A phenylalanine at the very end of the target chain marked this site, beside a patch of aromatic and charged residues on strands, flanked by loops. The target was immunity protein 10 of a polymorphic toxin system from Pseudomonadota, possibly just one domain of it, and the binder was an antibody Fv. Nothing was measured: all structures and outcomes came from computational prediction.

Target sequence: MMTYDLYGVECLNLVSAKAQIEALAGILFEERDSTYHGGVYYLYGDNSSEHFVLKNNIDPYDGEPVEQEFSDYPVLLYVNATGRSLELMEILKRKAGFSLLRHEVF

Starting Fv: VH: QVQLQQSGAELVRPGTSVKMSCKAAGYTSNAFYMGWIKQRPGHGLEWIGDILVKKGKTNYNEKFKVKATLTADTSSVTAYMQLSSLTSEDSAIYYCTRRFPKILPYWGQGTLVTVSA VL: DIVMTQSPSSLAMSVGQKVTLSCKSSQSLDDGDPAGDGLAWYQQKPGQSPKMLVYFASNRASGVPDRFIGSGSGTDFTLTISSVQAEDLADYFCQQGLGGRFTFGAGTKLELK

Co-folded model of the target and the binder:
Amino acid sequence: MMTYDLYGVECLNLVSAKAQIEALAGILFEERDSTYHGGVYYLYGDNSSEHFVLKNNIDPYDGEPVEQEFSDYPVLLYVNATGRSLELMEILKRKAGFSLLRHEVF
Amino acid sequence: QVQLQQSGAELVRPGTSVKMSCKAAGYTSNAFYMGWIKQRPGHGLEWIGDILVKKGKTNYNEKFKVKATLTADTSSVTAYMQLSSLTSEDSAIYYCTRRFPKILPYWGQGTLVTVSA
Amino acid sequence: DIVMTQSPSSLAMSVGQKVTLSCKSSQSLDDGDPAGDGLAWYQQKPGQSPKMLVYFASNRASGVPDRFIGSGSGTDFTLTISSVQAEDLADYFCQQGLGGRFTFGAGTKLELK
């Protein structure tokens, strides 16, 4: 059972959020820069397994939020294809103050 | 478990309008897009458009922009589609679907619309 | 609009045979999303709504049997049923959702020989 969680970050910029997640979850993000994605973002893992994507909630092409329904959140953390959603919720919500915006199980 | 409950079948005359509903049942957020799909024999599946239930923002397939009007009631987590100026080409099964980015994981049972003189 | 071309349009098979369905898009679905290409496969039995079998090209949805295997990327995608069962007789559709605009293939009808 694979879970897709979206978190919003209000009080940290992208670099600060990256550092906090790395410290709390004990992971190392890889910095990516893609014209197709419209700029810098951070990736942990790959699309064949659990992966985290940390990015600004701005489409650099047109300046609109990537997640229109959550336009109040300048930084987004995607926790994709995870089997440990509850563990990560404790870490991210309680210790980092991230808001859970979407929780989907496929 | 999310379930999508659509309104019942409609038998209507050409030139009239029909409005159908799709209610998200169970525990769900209203911060999602409800999509609408037309299925007619020989024409496959066609995406009509979707609506963000929380805010009412709509996206339409240009083919359906005049034909269909999407609305939502945020508090009841219900989406509506109105089809106007009905013709026999509008006779179809219409599905609602809860959109996830780029995929359509959950579908309602469908609403059959029959347009008959 | 992105055109999704499915083949074959129909296929008659015996229980236990391997089935391979093709879906090709008119342009690449690779948008660099780490989750994968926005390509899904659906099963529709008579009188029922579509049921998602595979999402992001290769991920099997919860409760879908292991015999359903999605693969491919870019423009070329396949759904493989490794050993067809009687209950697999249905219509199968692929769908793309690039840019939040959805289009479907015309479908493949799988029948029992």

Numbering runs sequentially along each chain, without an antibody scheme. Binder residues are labelled heavy or light, and all others are the target's. At the start, heavy F100 in CDR-H3 lay against Y4, R102, E104 and F106, while heavy R98 formed a salt bridge with E104. The baseline means the best design so far.

Trial 1 made heavy P101E in CDR-H3 and light P34I in CDR-L1, and predicted binding improved. Where proline had only rested on R102, glutamate formed a salt bridge, despite the like charge of E67 nearby. Light I34 kept the contacts with L43 and V53, and its backbone hydrogen bond moved from H51 to H37. Both mutations entered the baseline.

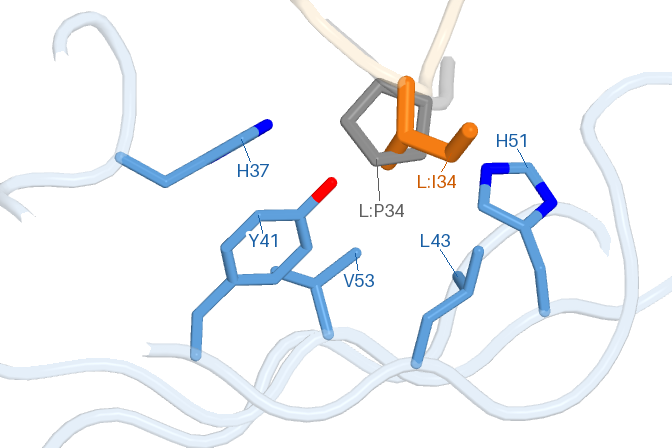
Light P34I near H37, L43 and V53, with the old side chain gray, the new one orange and target residues blue. Each close-up shows one of several predicted models, with close polar atoms joined by dashes; the description keeps to bonds found in a majority of the models.

Trial 2 combined heavy L52Y and K54R in CDR-H2 with light Y55G in the framework, and scored below the baseline. No reliable pose emerged. Heavy L52 had grazed Q68 and E69, heavy K54 had paired with E69, and light Y55 had covered Y4 and F106. Removing that ring may have contributed.

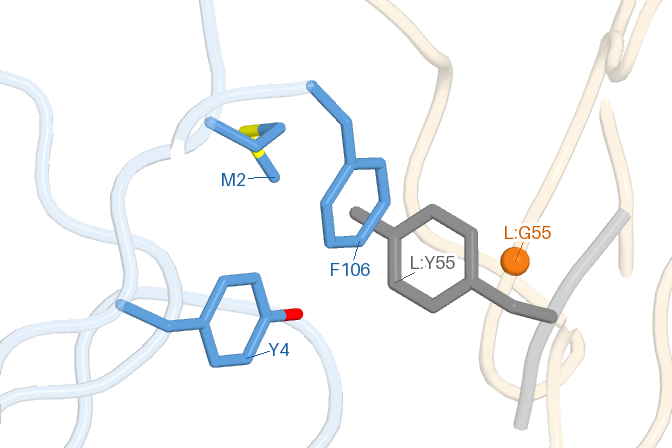
Light Y55G beside M2, Y4 and F106.

In trial 3, light G32D, I34F and A35F increased predicted affinity. Light D32 added a hydrogen bond to H37, and light F34 lay against H37, Y41 and V53, with backbone bonds to H51 and N80. Light F35 reached Y4, Y78 and N80, where alanine had only brushed N47 and H51. The rings probably suited this aromatic surface, although neighbouring contacts with Y36 were lost. All three were kept.

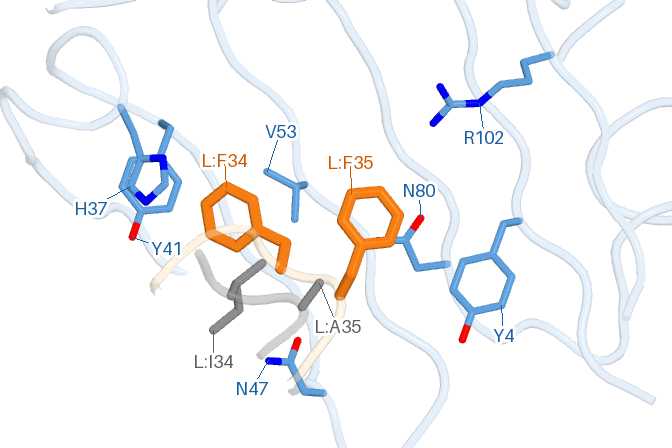
Light I34F and A35F among Y4, H37, Y41, V53 and N80.

Trial 4, light F34Y with N59T and S62Y in CDR-L2, was inferior by the score. Light Y34 lost Y41, and light T59 had less contact with M2. Light Y62 touched M1 but gave up the serine's backbone hydrogen bond with F106.

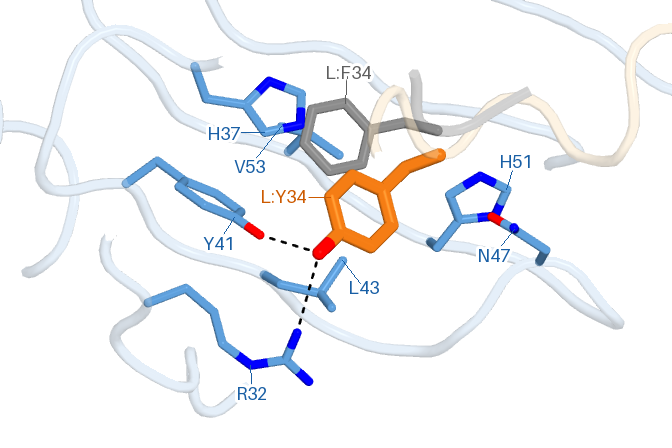
Light F34Y near H37, Y41, H51 and V53.

With heavy F100E, heavy P105D and light G36P in trial 5, predicted binding was greatly reduced. The model could not place the Fv with confidence. Heavy F100 and P105 had both rested on F106, while light G36 had skimmed N47. Carboxylates were probably poor partners for that ring and the acidic E104.

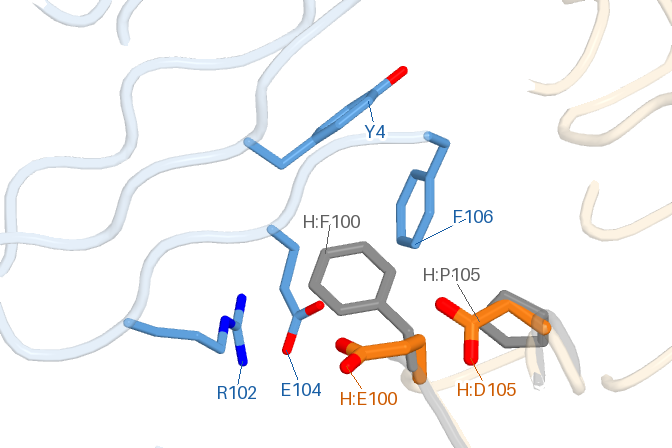
Heavy F100E and P105D, laid onto the baseline pose, near Y4, R102, E104 and F106.

Trial 6 paired heavy F100G with heavy I103N and scored far below the baseline, again without a dependable pose. Heavy I103 had only grazed F106, so losing the broadly engaged phenylalanine was the likelier cause.

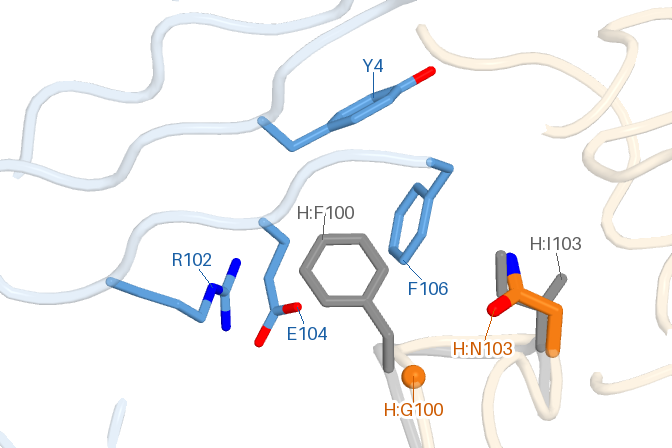
Heavy F100G and I103N, laid onto the baseline pose, near Y4, R102, E104 and F106.

The mutations of trial 7 were heavy K55L and light N59R, and the modelled interface improved. Leucine gave up a hydrogen bond to the Q68 backbone, though heavy K57 gained one to Q68. The long arginine traded contact with M2 for hydrogen bonds to Y4 and the N47 backbone, a plausible source of the gain. Both joined the baseline.

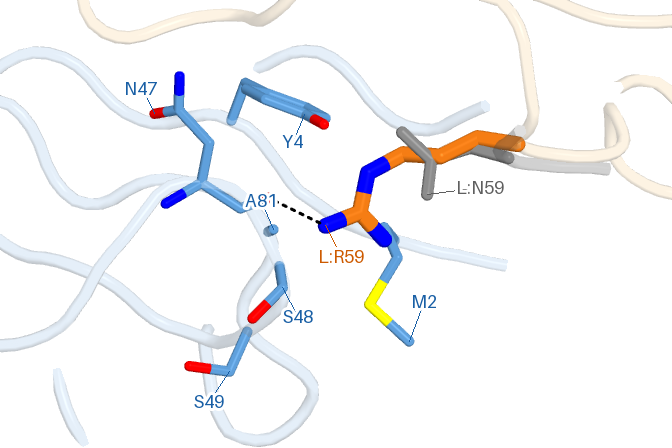
Light N59R near M2, Y4 and N47.

Trial 8 introduced heavy K57Y, heavy F100M and light F35N, and predicted affinity decreased sharply. The pose was uncertain, leaving the new contacts unknown. The mutations removed the lysine bonded to Q68 and two rings that had touched Y4.

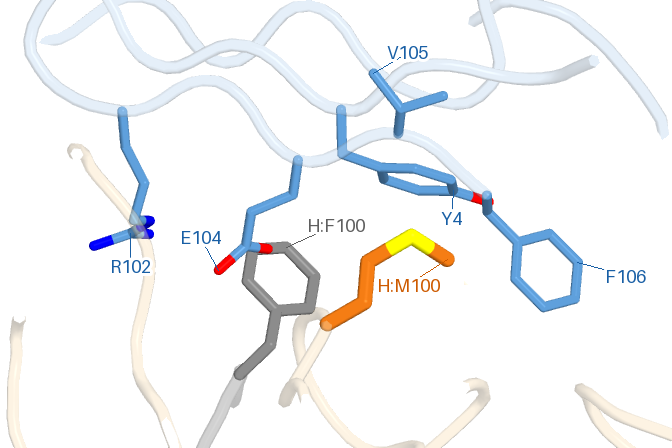
Heavy F100M beside Y4, R102, E104 and F106.

In trial 9, heavy F100Y with light D32A and F35M proved far inferior by the score. Tyrosine kept the phenylalanine's partners, so the visible losses lay elsewhere. Light A32 lost Y36 and its backbone bond to H37, light M35 left Y4, Y78 and N80 for L43, and light F34 slipped off H37 and Y41.

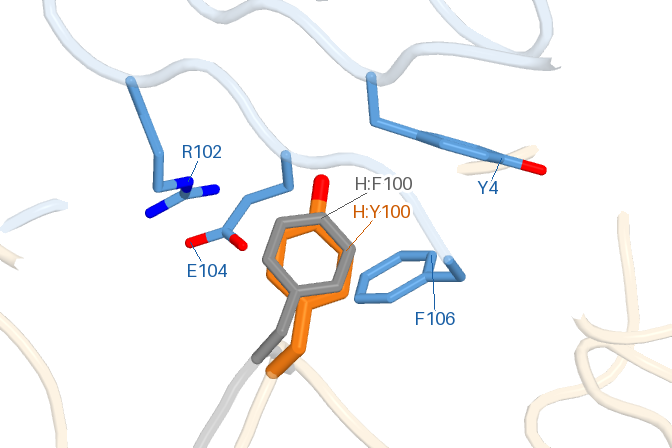
Heavy F100Y beside Y4, R102, E104 and F106.

Trial 10 tested heavy P105I and light F35S, and the modelled interface deteriorated markedly. Isoleucine still met F106, but the small serine lost Y78 and only brushed Y4 and N80. The salt bridge from heavy E101 to R102 also disappeared.

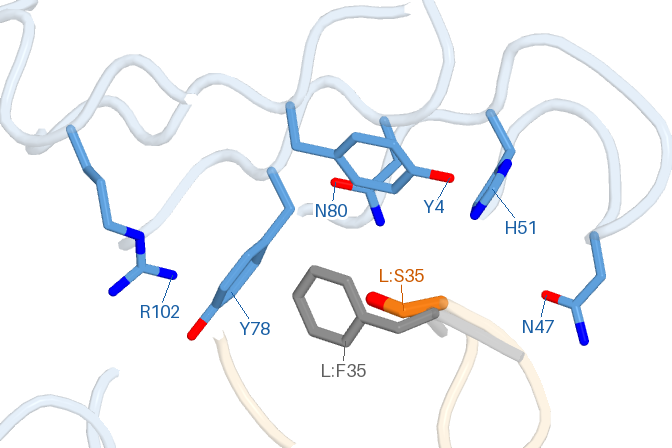
Light F35S near Y4, Y78 and N80.

Heavy P105W and light F35H, in trial 11, scored well below the baseline and gave no trustworthy pose. Tryptophan may have been too bulky beside F106, or histidine too small and polar to replace phenylalanine against Y4 and Y78.

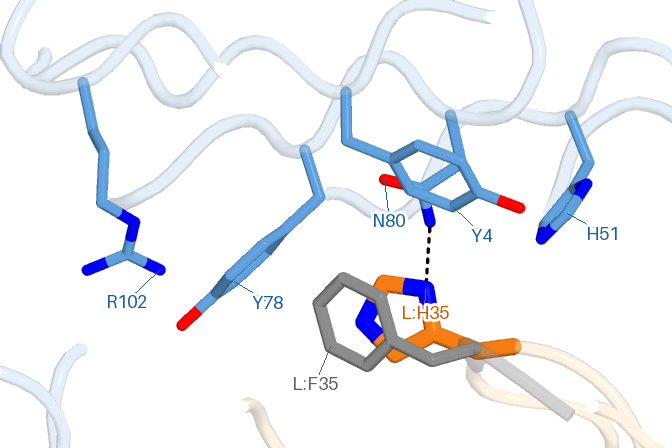
Light F35H near Y4, Y78 and N80.

Trial 12 made heavy Y27H in CDR-H1 and light F56L in CDR-L2, and predicted binding was much reduced. Histidine lost the tyrosine's faint contact with E104. Leucine hardly reached Y4, where the ring had rested, and light R59 lost its bond to Y4 too. A weaker hold on Y4 may explain part of the drop.

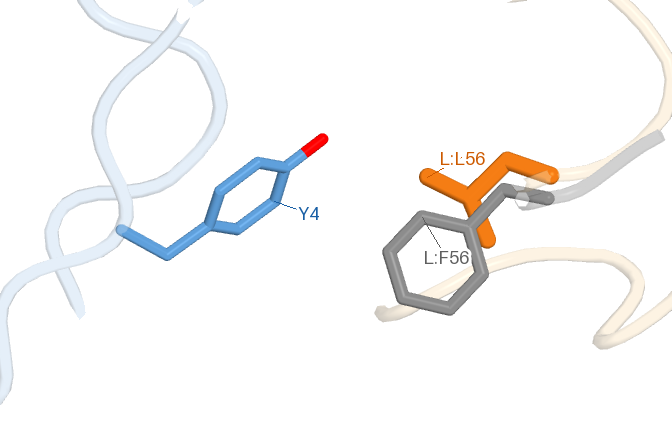
Light F56L beside Y4.

For trial 13, heavy A31L with light G36P and Y55L, predicted affinity decreased steeply. Heavy L31 kept F70 but lost E69, light P36 settled against N47, and light L55 still met Y4 and F106. Hydrogen bonds to E69 and H37 vanished while others formed to S48 and S49. These shifts did not clearly explain so large a fall.

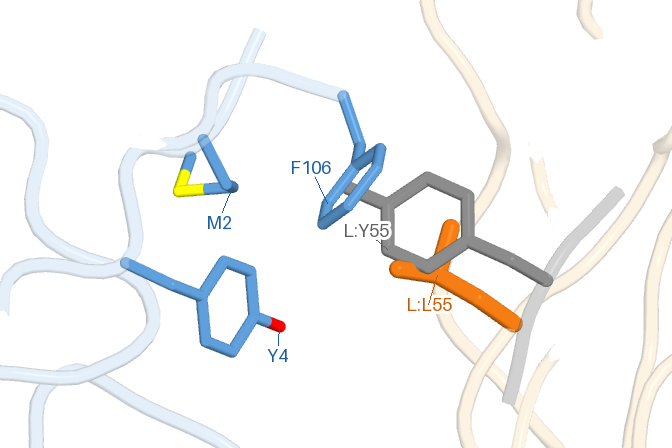
Light Y55L beside M2, Y4 and F106.

Trial 14, light G36D and Y55E, came out far inferior by the score, with no convincing pose. Aspartate replaced the flexible glycine near N47, and glutamate probably made a poor substitute for the ring against Y4 and F106.

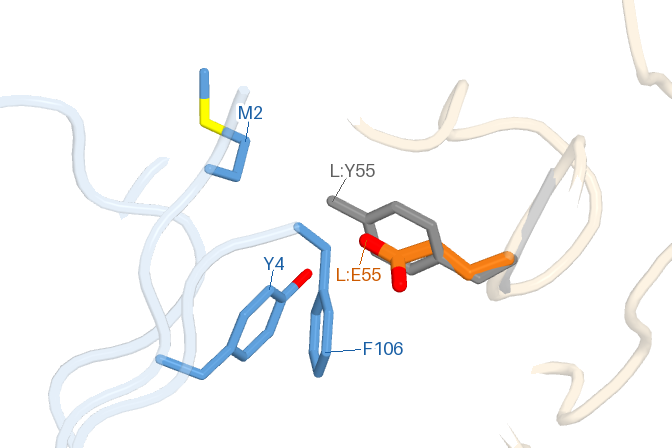
Light Y55E, laid onto the baseline pose, beside M2, Y4 and F106.

In trial 15, light F34N, F56V and A61G reduced predicted binding. Light N34 hydrogen bonded to H37 and Y41 instead of lying against them, and neighbouring light F35 lost Y78 and N80. Light V56 lost Y4, and light G61 lost a marginal contact with F106. The new polar bonds apparently did not make up for the lost packing.

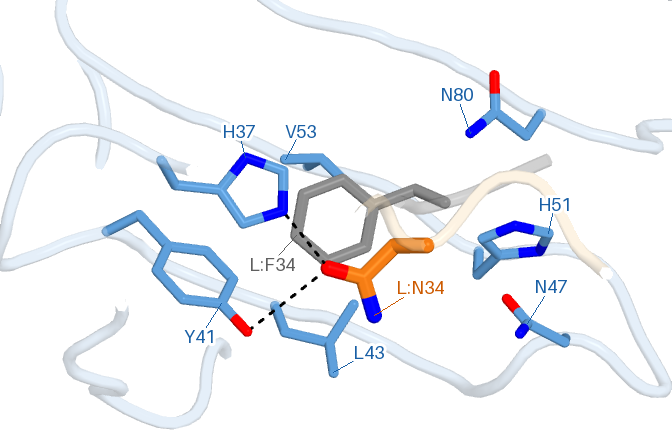
Light F34N near H37, Y41, H51, V53 and N80.

Trial 16 combined heavy L55K and E101Y, and the modelled interface deteriorated. Lysine regained its bond to the Q68 backbone. Tyrosine lay against E67 and R102 and hydrogen bonded to both, removing the like-charge pairing but also the salt bridge, which may have mattered more.

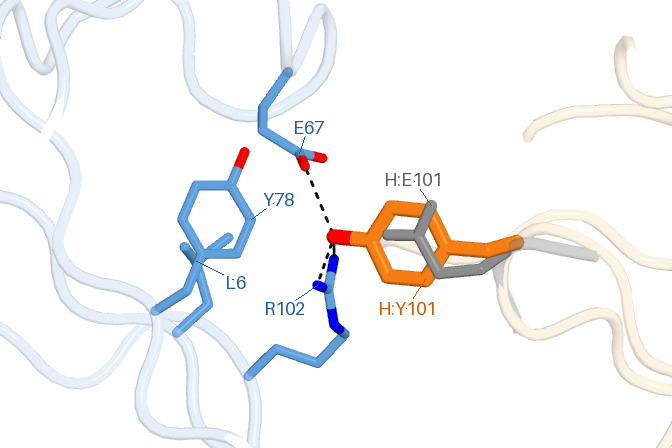
Heavy E101Y near E67 and R102.

The best design overall came from trial 7 and carried heavy K55L and P101E with light G32D, P34F, A35F and N59R. It scored far above the start, with moderate confidence in its modelled interface.

Final Fv: VH: QVQLQQSGAELVRPGTSVKMSCKAAGYTSNAFYMGWIKQRPGHGLEWIGDILVKLGKTNYNEKFKVKATLTADTSSVTAYMQLSSLTSEDSAIYYCTRRFEKILPYWGQGTLVTVSA VL: DIVMTQSPSSLAMSVGQKVTLSCKSSQSLDDDDFFGDGLAWYQQKPGQSPKMLVYFASRRASGVPDRFIGSGSGTDFTLTISSVQAEDLADYFCQQGLGGRFTFGAGTKLELK

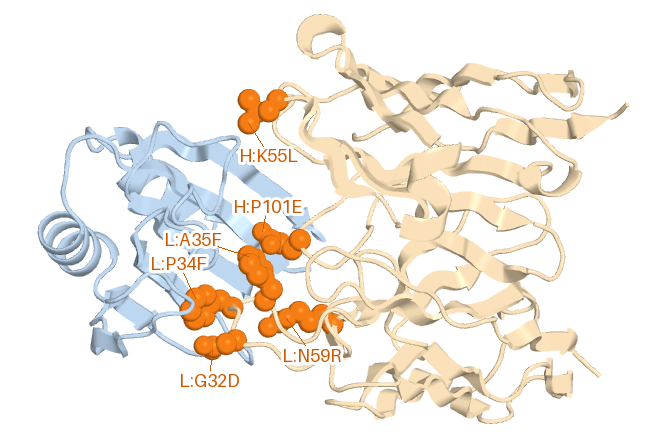
The final complex, with the target pale blue, the binder pale orange and side chains that differ from the start as orange spheres.

No mutation was tried alone, so each position's preference is an inference. The predictions favored aromatic cover around Y4 and F106, from heavy F100 and light F35, Y55 and F56, with proline at heavy 105. Every variant replacing one of these scored lower, even when the new side chain was hydrophobic or aromatic. They also favored phenylalanine at light 34 against H37, Y41 and V53.

Around that core, the favored design had glutamate at heavy 101 for R102, arginine at heavy 98 for E104, and arginine at light 59 for Y4 and the N47 backbone. Light D32 met Y36 and H37, and the lysines at heavy 54 and 57 bonded to E69 and Q68. The predictions argued against shrinking the central rings, placing acids against Y4 and F106, replacing light G36, or trading ring packing and the R102 salt bridge for extra hydrogen bonds.